Mutations in an antibody Fv directed at a plasmid maintenance system killer protein

The target was a plasmid maintenance system killer protein from Pseudomonadota, or possibly one domain of it. The site comprised a loop, its flanking helices and a few neighbouring residues. All structures and binding effects described here were predicted, and none were measured.

Target sequence: MIISFRHAGLQAFFETGSKARIRPDHAARLRRILGVLDGASSIEQVRIPGYDLHKLGGNLAEFWSVKVNGNWRVIFRFDAGEVELVDYLDYH

Starting Fv sequences: VH: QVQLVQSGAEVKKPGASVKVSCKGSGYTFTDFDMHWVRQAPGQRLEWIGEINPMKRYARYNQKFKGRVTLTVDISASTAYMELSSLRSEDTAVYYCARDGEDSNSPYIWGQGTLVTVSS VL: DVVMTQSPLSLPVTPGEPASISCRSSQSLVSSYGYTNLNWYLQKPGQSPQLLIYGASSRASGVPDRFSGSGSGTDFTLKISRVEAEDVGVYYCMQNLNDKYTFGQGTKVEIK

Predicted starting complex, target first:
Amino acid sequence: MIISFRHAGLQAFFETGSKARIRPDHAARLRRILGVLDGASSIEQVRIPGYDLHKLGGNLAEFWSVKVNGNWRVIFRFDAGEVELVDYLDYH
Amino acid sequence: QVQLVQSGAEVKKPGASVKVSCKGSGYTFTDFDMHWVRQAPGQRLEWIGEINPMKRYARYNQKFKGRVTLTVDISASTAYMELSSLRSEDTAVYYCARDGEDSNSPYIWGQGTLVTVSS
Amino acid sequence: DVVMTQSPLSLPVTPGEPASISCRSSQSLVSSYGYTNLNWYLQKPGQSPQLLIYGASSRASGVPDRFSGSGSGTDFTLKISRVEAEDVGVYYCMQNLNDKYTFGQGTKVEIK
């Protein structure tokens, strides 16, 4: 269950369907990713082909990453069935 | 194959309401927004609104706010558009259209439903 | 509200020749992420519209490569490198910035 966001545009997309503050060409992919995250009770439920799920290091050591498209990622913290601090960013 | 099939043509009098259905098949109905677009005879395409089937959020063109209601029946994979207080200028072909995978815009279109409003 | 203006409104064409349709918006269609919120549709006679181009320049699936889109900001062009008989119909540009969807007037393309 998603309980918080770092990215306000992604939060608005999740809560209201507004695409104004996300890349519109990512909308279908983001909808699927957020649906999986919101329904996940374990991190293994997010290990889906094409998602490239992996744990981050360094300052983001508590975070997981999934692939949106190109260099774009959704990152999040996962703890006891709760998904928090969901962010959406371009890694280059 | 992805397909949208709309209900048949309607003839209505001014002041009545019409409800057009749009049944989706060949895809997961809740994965994509559904748009509604109309075209009066000889006129441009005009966006009416969109609905998210999972969250049931609807957005409307301000021109139609207060007269149009978008709904879904997820178990039937069907979207509905209801337009009330019909006028003769509401005579048009009404389309449903599913979002594109990569385009965030109307991509897979229904066949259209002619709604004729005449006294 | 964003106003979409197409030119020409009528475009007679000869098969085998190139064709070009212009679309202008009253404000920039570029979002903060650099995505350009401009699409092109073709409505063939008696048919539902079909998406040709999204994001100003990306071809939709199954659209022949003789169709190309270009432009940025407020001025956009659809080009057909060699017109074919099946390309007749009405072409619409559409903007989708900020959860709003606005079509241009249409350009009727027909064989002369």

Numbering was sequential along each chain and followed no antibody scheme. The target loop ran from Gly17 to Arg23, with Phe14 to Thr16 before it and a helical stretch bearing Pro24, Asp25, Ala28, Arg31 and Arg32 after it. Binder residues are labelled heavy-chain or light-chain. Each variant was compared with its parent, the best design up to that point.

Variant 1. Heavy-chain Glu101→Leu replaced a CDR-H3 residue that formed a salt bridge with target Arg32. When this mutation was introduced, looser binding was predicted. The leucine could not be placed reliably, but the loss of an acidic partner for the arginine was a likely cause.

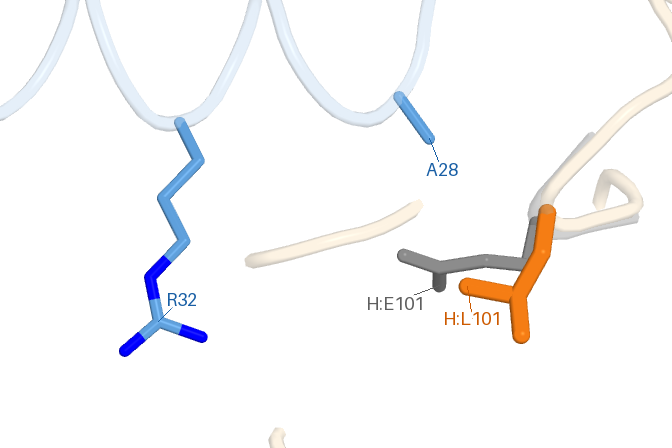
Heavy-chain Glu101→Leu is shown with the old side chain in gray, the new one in orange, and target Ala28 and Arg32 in blue. Here and below, any dashes link polar atoms that lie close in one sampled model; only those that persist from model to model count as bonds in the text.

Variant 2. Heavy-chain Tyr57→Val, Asp102→Arg and Asn104→Ser were combined with light-chain Asn37→His. The tyrosine had rested on target Glu15 and Thr16, hydrogen-bonding to the Glu15 backbone, and the aspartate had grazed target Asp25. Heavy-chain Asn104 had hydrogen-bonded to target Lys19 and lain against Lys19 and Pro24, while light-chain Asn37 only brushed that proline. Together, the mutations were predicted to make the Fv bind better, and all were carried forward. The valine kept the Thr16 contact, the arginine still grazed Asp25, the serine hydrogen-bonded to the Pro24 backbone, and the histidine settled against Pro24. Heavy-chain Asp31 gained a salt bridge to target Arg32, while heavy-chain Arg59 lost its bond to the target Thr16 backbone. A closer fit around the proline may have helped, although no mutation could be credited individually.

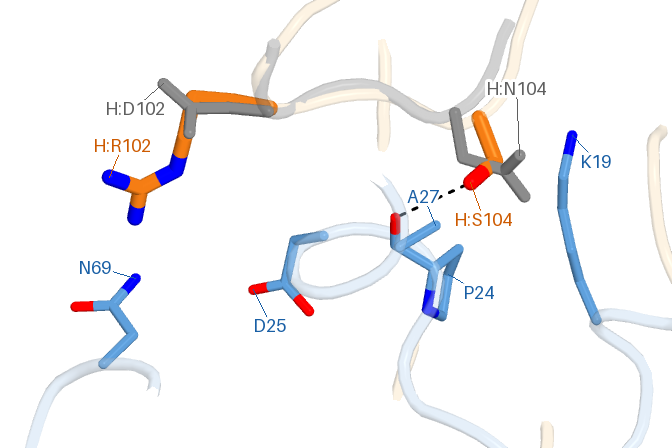
Heavy-chain Asn104→Ser and Asp102→Arg are shown with target Lys19, Pro24 and Asp25.

Variant 3. Light-chain Tyr35→Asn removed a CDR-L1 ring that lay against target Pro24 and Asp25. Following this mutation, the complex was predicted to be more stable, and the variant became the parent. The asparagine retained only the Pro24 contact. A smaller polar residue may have fitted more easily here, but the contacts alone did not explain the gain.

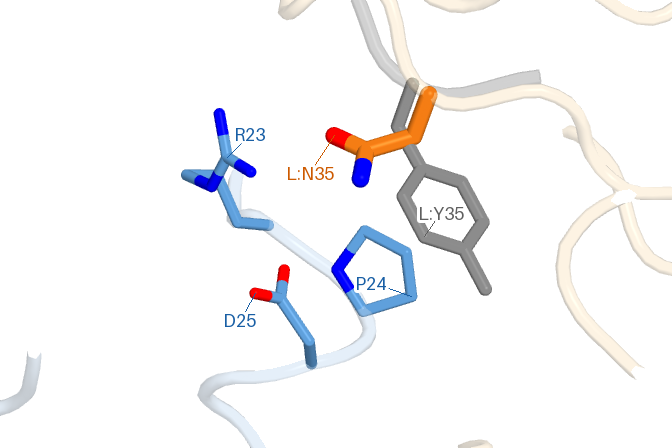
Light-chain Tyr35→Asn is shown with target Arg23, Pro24 and Asp25.

Variant 4. Light-chain Ser31→Gly altered a CDR-L1 residue with no persistent target contact. The glycine form was predicted to perform better than the parent and was carried forward. Glycine made no lasting contact either, but neighbouring light-chain Ser32 gained a hydrogen bond to the target Ala20 backbone. Glycine's wider range of backbone angles may have let the loop settle more favorably.

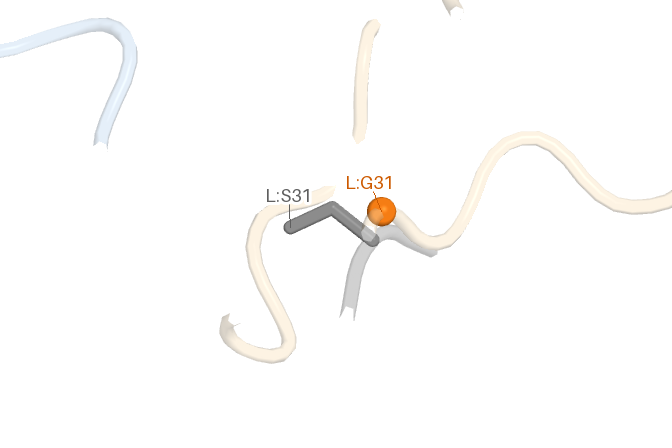
Light-chain Ser31→Gly is shown with no target residue near enough to draw.

Variant 5. Light-chain Tyr33→His replaced a CDR-L1 tyrosine that nestled against target Arg21, Ile22, Arg23 and Trp72 and hydrogen-bonded to His7 and the Arg21 backbone. With histidine introduced, far looser binding was predicted. The smaller ring touched only Ile22 and Arg23 and probably could not span the site. New contacts from light-chain Asn35 to target Arg23 and Asp25 did not compensate.

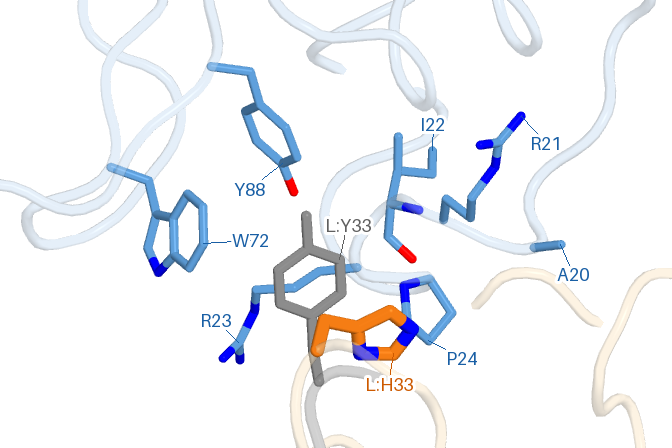
Light-chain Tyr33→His is shown with target Arg21, Ile22, Arg23 and Trp72.

Variant 6. Light-chain Tyr33→Arg replaced the same tyrosine, which reached from the target loop to His7 and Trp72. The mutation was predicted to make the Fv bind far worse. Arginine preserved the hydrogen bonds and the contacts with target Ile22 and Arg23, but no longer lay against Arg21 or Trp72. Histidine had lost that packing too, suggesting that the fit of the tyrosine ring mattered beyond its hydrogen bonding.

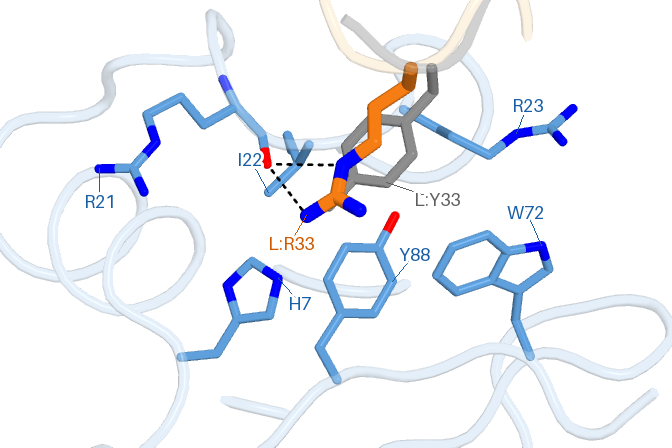
Light-chain Tyr33→Arg is shown with target His7, Arg21, Arg23 and Trp72.

Variant 7. Light-chain Ser32→Gly changed the residue that hydrogen-bonded to the target Ala20 backbone. After this mutation, the modelled complex was about equally stable, and the parent was retained. The bond disappeared at no evident cost, so it was probably not the main source of the gain in variant 4.

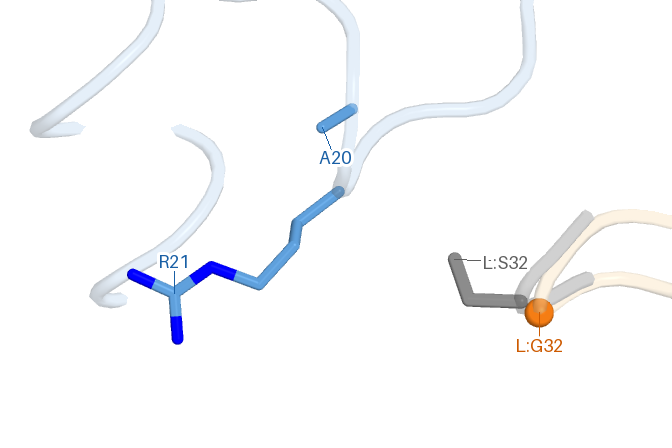
Light-chain Ser32→Gly is shown with target Ala20 and Arg21.

Variant 8. Heavy-chain Phe32→Ile, Gly100→Arg and Ser104→Arg were combined with light-chain Tyr101→Ala. The phenylalanine had rested on target Ala28, which the glycine skimmed. The serine had touched and hydrogen-bonded to target Pro24, and the tyrosine had grazed target Lys19. This form was predicted to perform far worse than the parent. Its binding geometry was uncertain. Long, charged residues at small CDR-H3 positions may have crowded the interface, but the effects could not be separated.

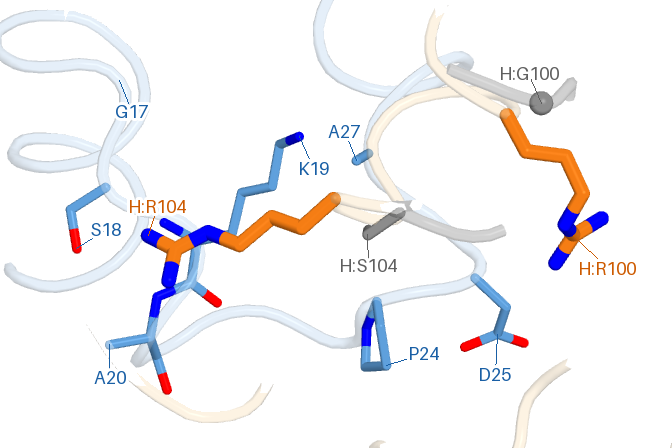
Heavy-chain Ser104→Arg and Gly100→Arg are overlaid on the parent's pose with target Lys19, Pro24, Asp25 and Ala27.

Variant 9. Heavy-chain Arg102→Tyr removed a side chain that, in the current parent, formed a salt bridge with target Asp25. When tyrosine was introduced, predicted binding held roughly steady, and the parent was kept. The ring made only glancing contact with target Pro24 and Asp25, implying that the salt bridge contributed little overall.

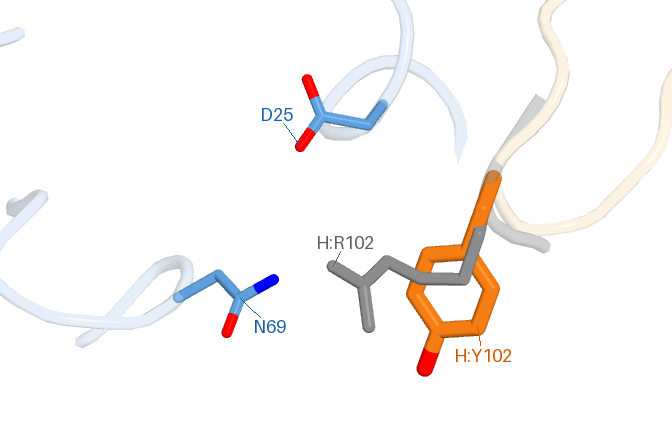
Heavy-chain Arg102→Tyr is shown with target Asp25 and Asn69.

Variant 10. Heavy-chain Glu50→Ala, Lys55→Ile, Arg102→Tyr and Ser104→Met were made together. The glutamate and arginine had formed salt bridges with target Lys19 and Asp25, respectively, while the lysine touched target Phe14 and the serine bonded to target Pro24. The set was predicted to make the Fv bind far worse. No dependable arrangement of the complex emerged. Because the tyrosine mutation alone had been about neutral, the cause probably lay among the others.

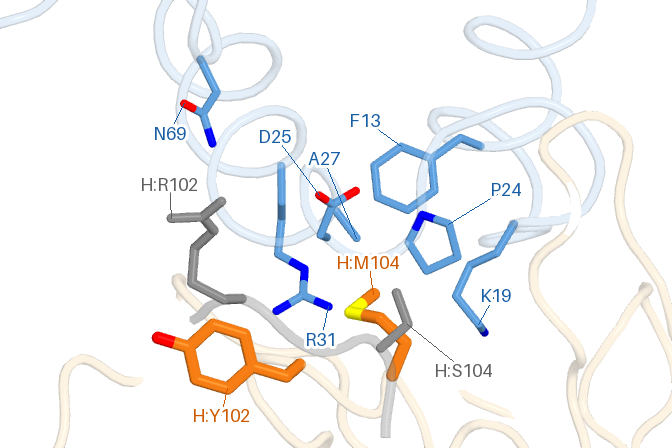
Heavy-chain Ser104→Met and Arg102→Tyr are shown with target Lys19, Pro24, Asp25 and Ala27.

Variant 11. Heavy-chain Phe32→Trp enlarged the CDR-H1 ring that sat against target Ala28. Following the mutation, the complex was predicted to be less stable. Tryptophan kept that contact, but target Arg31 lost heavy-chain Asn52 as a partner and gained heavy-chain Asp31 and Asp99. The light-chain Ser32 bond to target Ala20 also vanished. The larger ring may have shifted how the Fv sat.

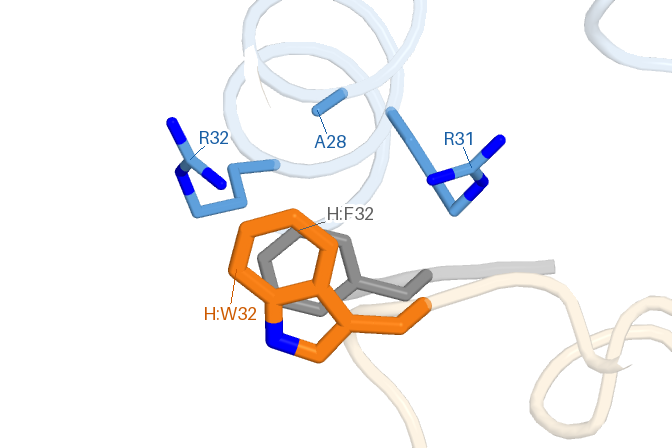
Heavy-chain Phe32→Trp is shown with target Ala28, Arg31 and Arg32.

Variant 12. Heavy-chain Phe32→Met, His35→Asp and Glu50→Gln were combined with light-chain Asn35→Glu. The phenylalanine had touched target Ala28 and the asparagine target Pro24, while the glutamate formed a salt bridge with target Lys19, which the histidine just reached. In the prediction, this form performed far worse than the parent. The Ala28 and Pro24 contacts survived, but the aspartate had no stable target partner and the glutamine merely brushed target Gly17 and Lys19. The lost salt bridge was a plausible contributor, though it was not tested alone.

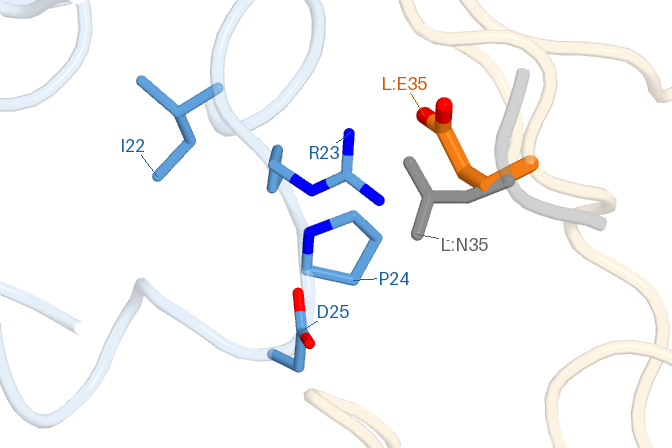
Light-chain Asn35→Glu is shown with target Arg23, Pro24 and Asp25.

Variant 13. Heavy-chain Ser104→Met, now made alone, replaced the serine that lay against target Pro24 and hydrogen-bonded to its backbone. Introducing methionine gave far looser predicted binding. It touched target Lys19 and Pro24, but the hydrogen bond was gone, suggesting that this space suited a small polar side chain.

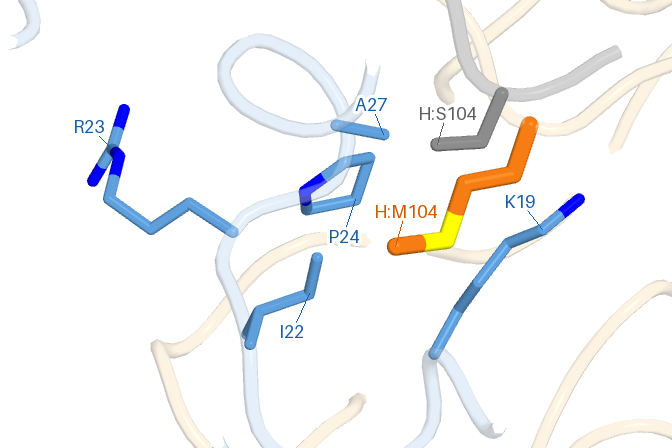
Heavy-chain Ser104→Met is shown with target Lys19, Pro24 and Ala27.

Variant 14. Heavy-chain Ser104→Leu put a branched side chain in place of the same partner of target Pro24. This was predicted to make the Fv bind far worse. Leucine contacted target Lys19, Pro24 and Ala27 without the backbone bond. Heavy-chain Glu101 lost its salt bridge to target Arg32, and light-chain Tyr33 its bond to target His7, as though the added bulk had displaced the Fv.

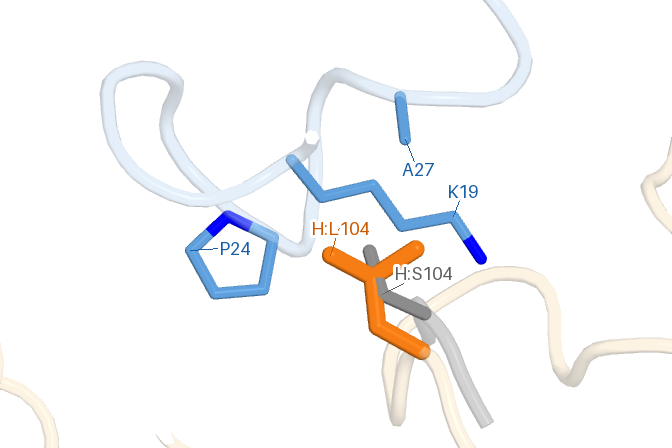
Heavy-chain Ser104→Leu is shown with target Lys19, Pro24 and Ala27.

Variant 15. Heavy-chain Lys55→Ile changed a CDR-H2 residue that leaned on target Phe14. After the mutation, the computed complex was less stable. Isoleucine touched target Thr16 instead, and a new hydrogen bond from light-chain Tyr101 to target Lys19 did not offset the change. Lysine's longer, flexible chain was probably better able to reach the phenylalanine.

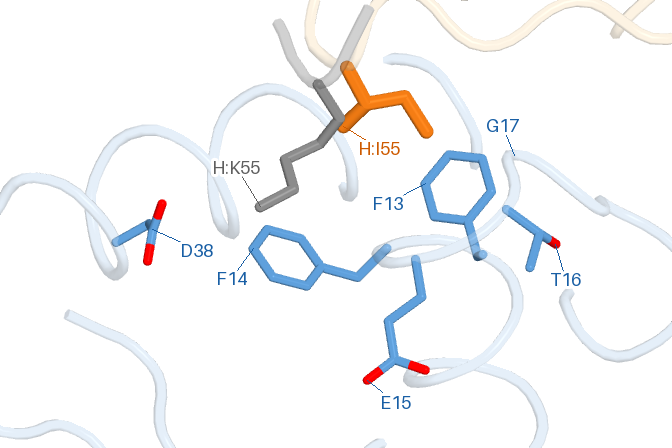
Heavy-chain Lys55→Ile is shown with target Phe14, Thr16 and Asp38.

Variant 16. Heavy-chain Arg59→Trp replaced a CDR-H2 residue lying along target Gly17 and Ser18. The tryptophan form was predicted to perform worse than the parent. It kept only the Gly17 contact, and light-chain Tyr33 lost its packing against target Arg21. The rigid ring may have followed the target loop less closely than arginine did.

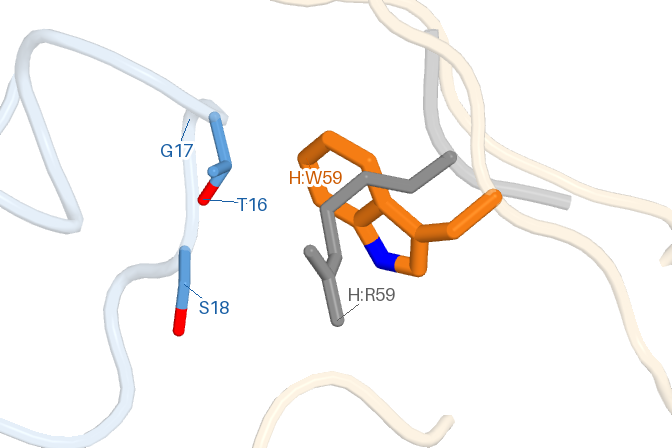
Heavy-chain Arg59→Trp is shown with target Thr16, Gly17 and Ser18.

The best design overall was variant 4, which carried heavy-chain Tyr57→Val, Asp102→Arg and Asn104→Ser with light-chain Ser31→Gly, Tyr35→Asn and Asn37→His. It was predicted to bind far better than the starting Fv, and its interface was modelled with confidence.

Final Fv sequences: VH: QVQLVQSGAEVKKPGASVKVSCKGSGYTFTDFDMHWVRQAPGQRLEWIGEINPMKRVARYNQKFKGRVTLTVDISASTAYMELSSLRSEDTAVYYCARDGERSSSPYIWGQGTLVTVSS VL: DVVMTQSPLSLPVTPGEPASISCRSSQSLVGSYGNTHLNWYLQKPGQSPQLLIYGASSRASGVPDRFSGSGSGTDFTLKISRVEAEDVGVYYCMQNLNDKYTFGQGTKVEIK

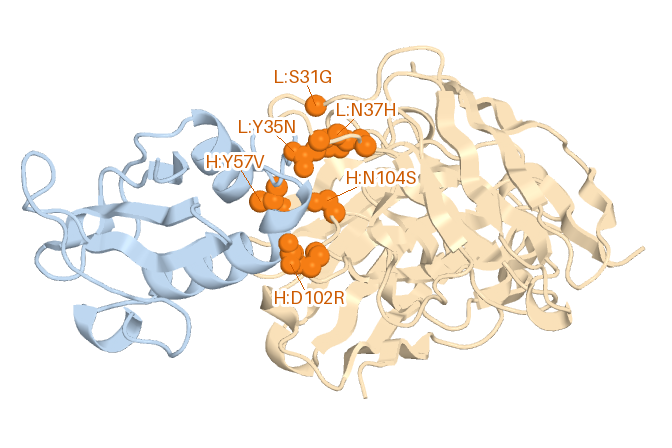
The final complex is shown with the target in pale blue, the binder in pale orange, and side chains that differ from the start as orange spheres.

Overall, the predictions favored acidic residues facing the target's basic ones: heavy-chain Asp33, Glu50 and Asp99 around target Lys19, heavy-chain Asp33 also at target Arg31, and heavy-chain Glu101 at target Arg32. Of these, only Glu101 was mutated alone. The strongest single-position preferences were for tyrosine at light-chain 33, reaching target His7 and Trp72, and for a small, hydrogen-bonding serine at heavy-chain 104, beside target Pro24.

The predictions also favored glycine at light-chain 31, asparagine over tyrosine at light-chain 35, and the long, flexible heavy-chain Lys55 and Arg59. Heavy-chain 102 and light-chain 32 tolerated the single mutations tried. The changes to avoid, by these predictions, were removing the acidic partners, replacing light-chain Tyr33, and adding bulk at heavy-chain 32 or 104, even where that bulk created new contacts.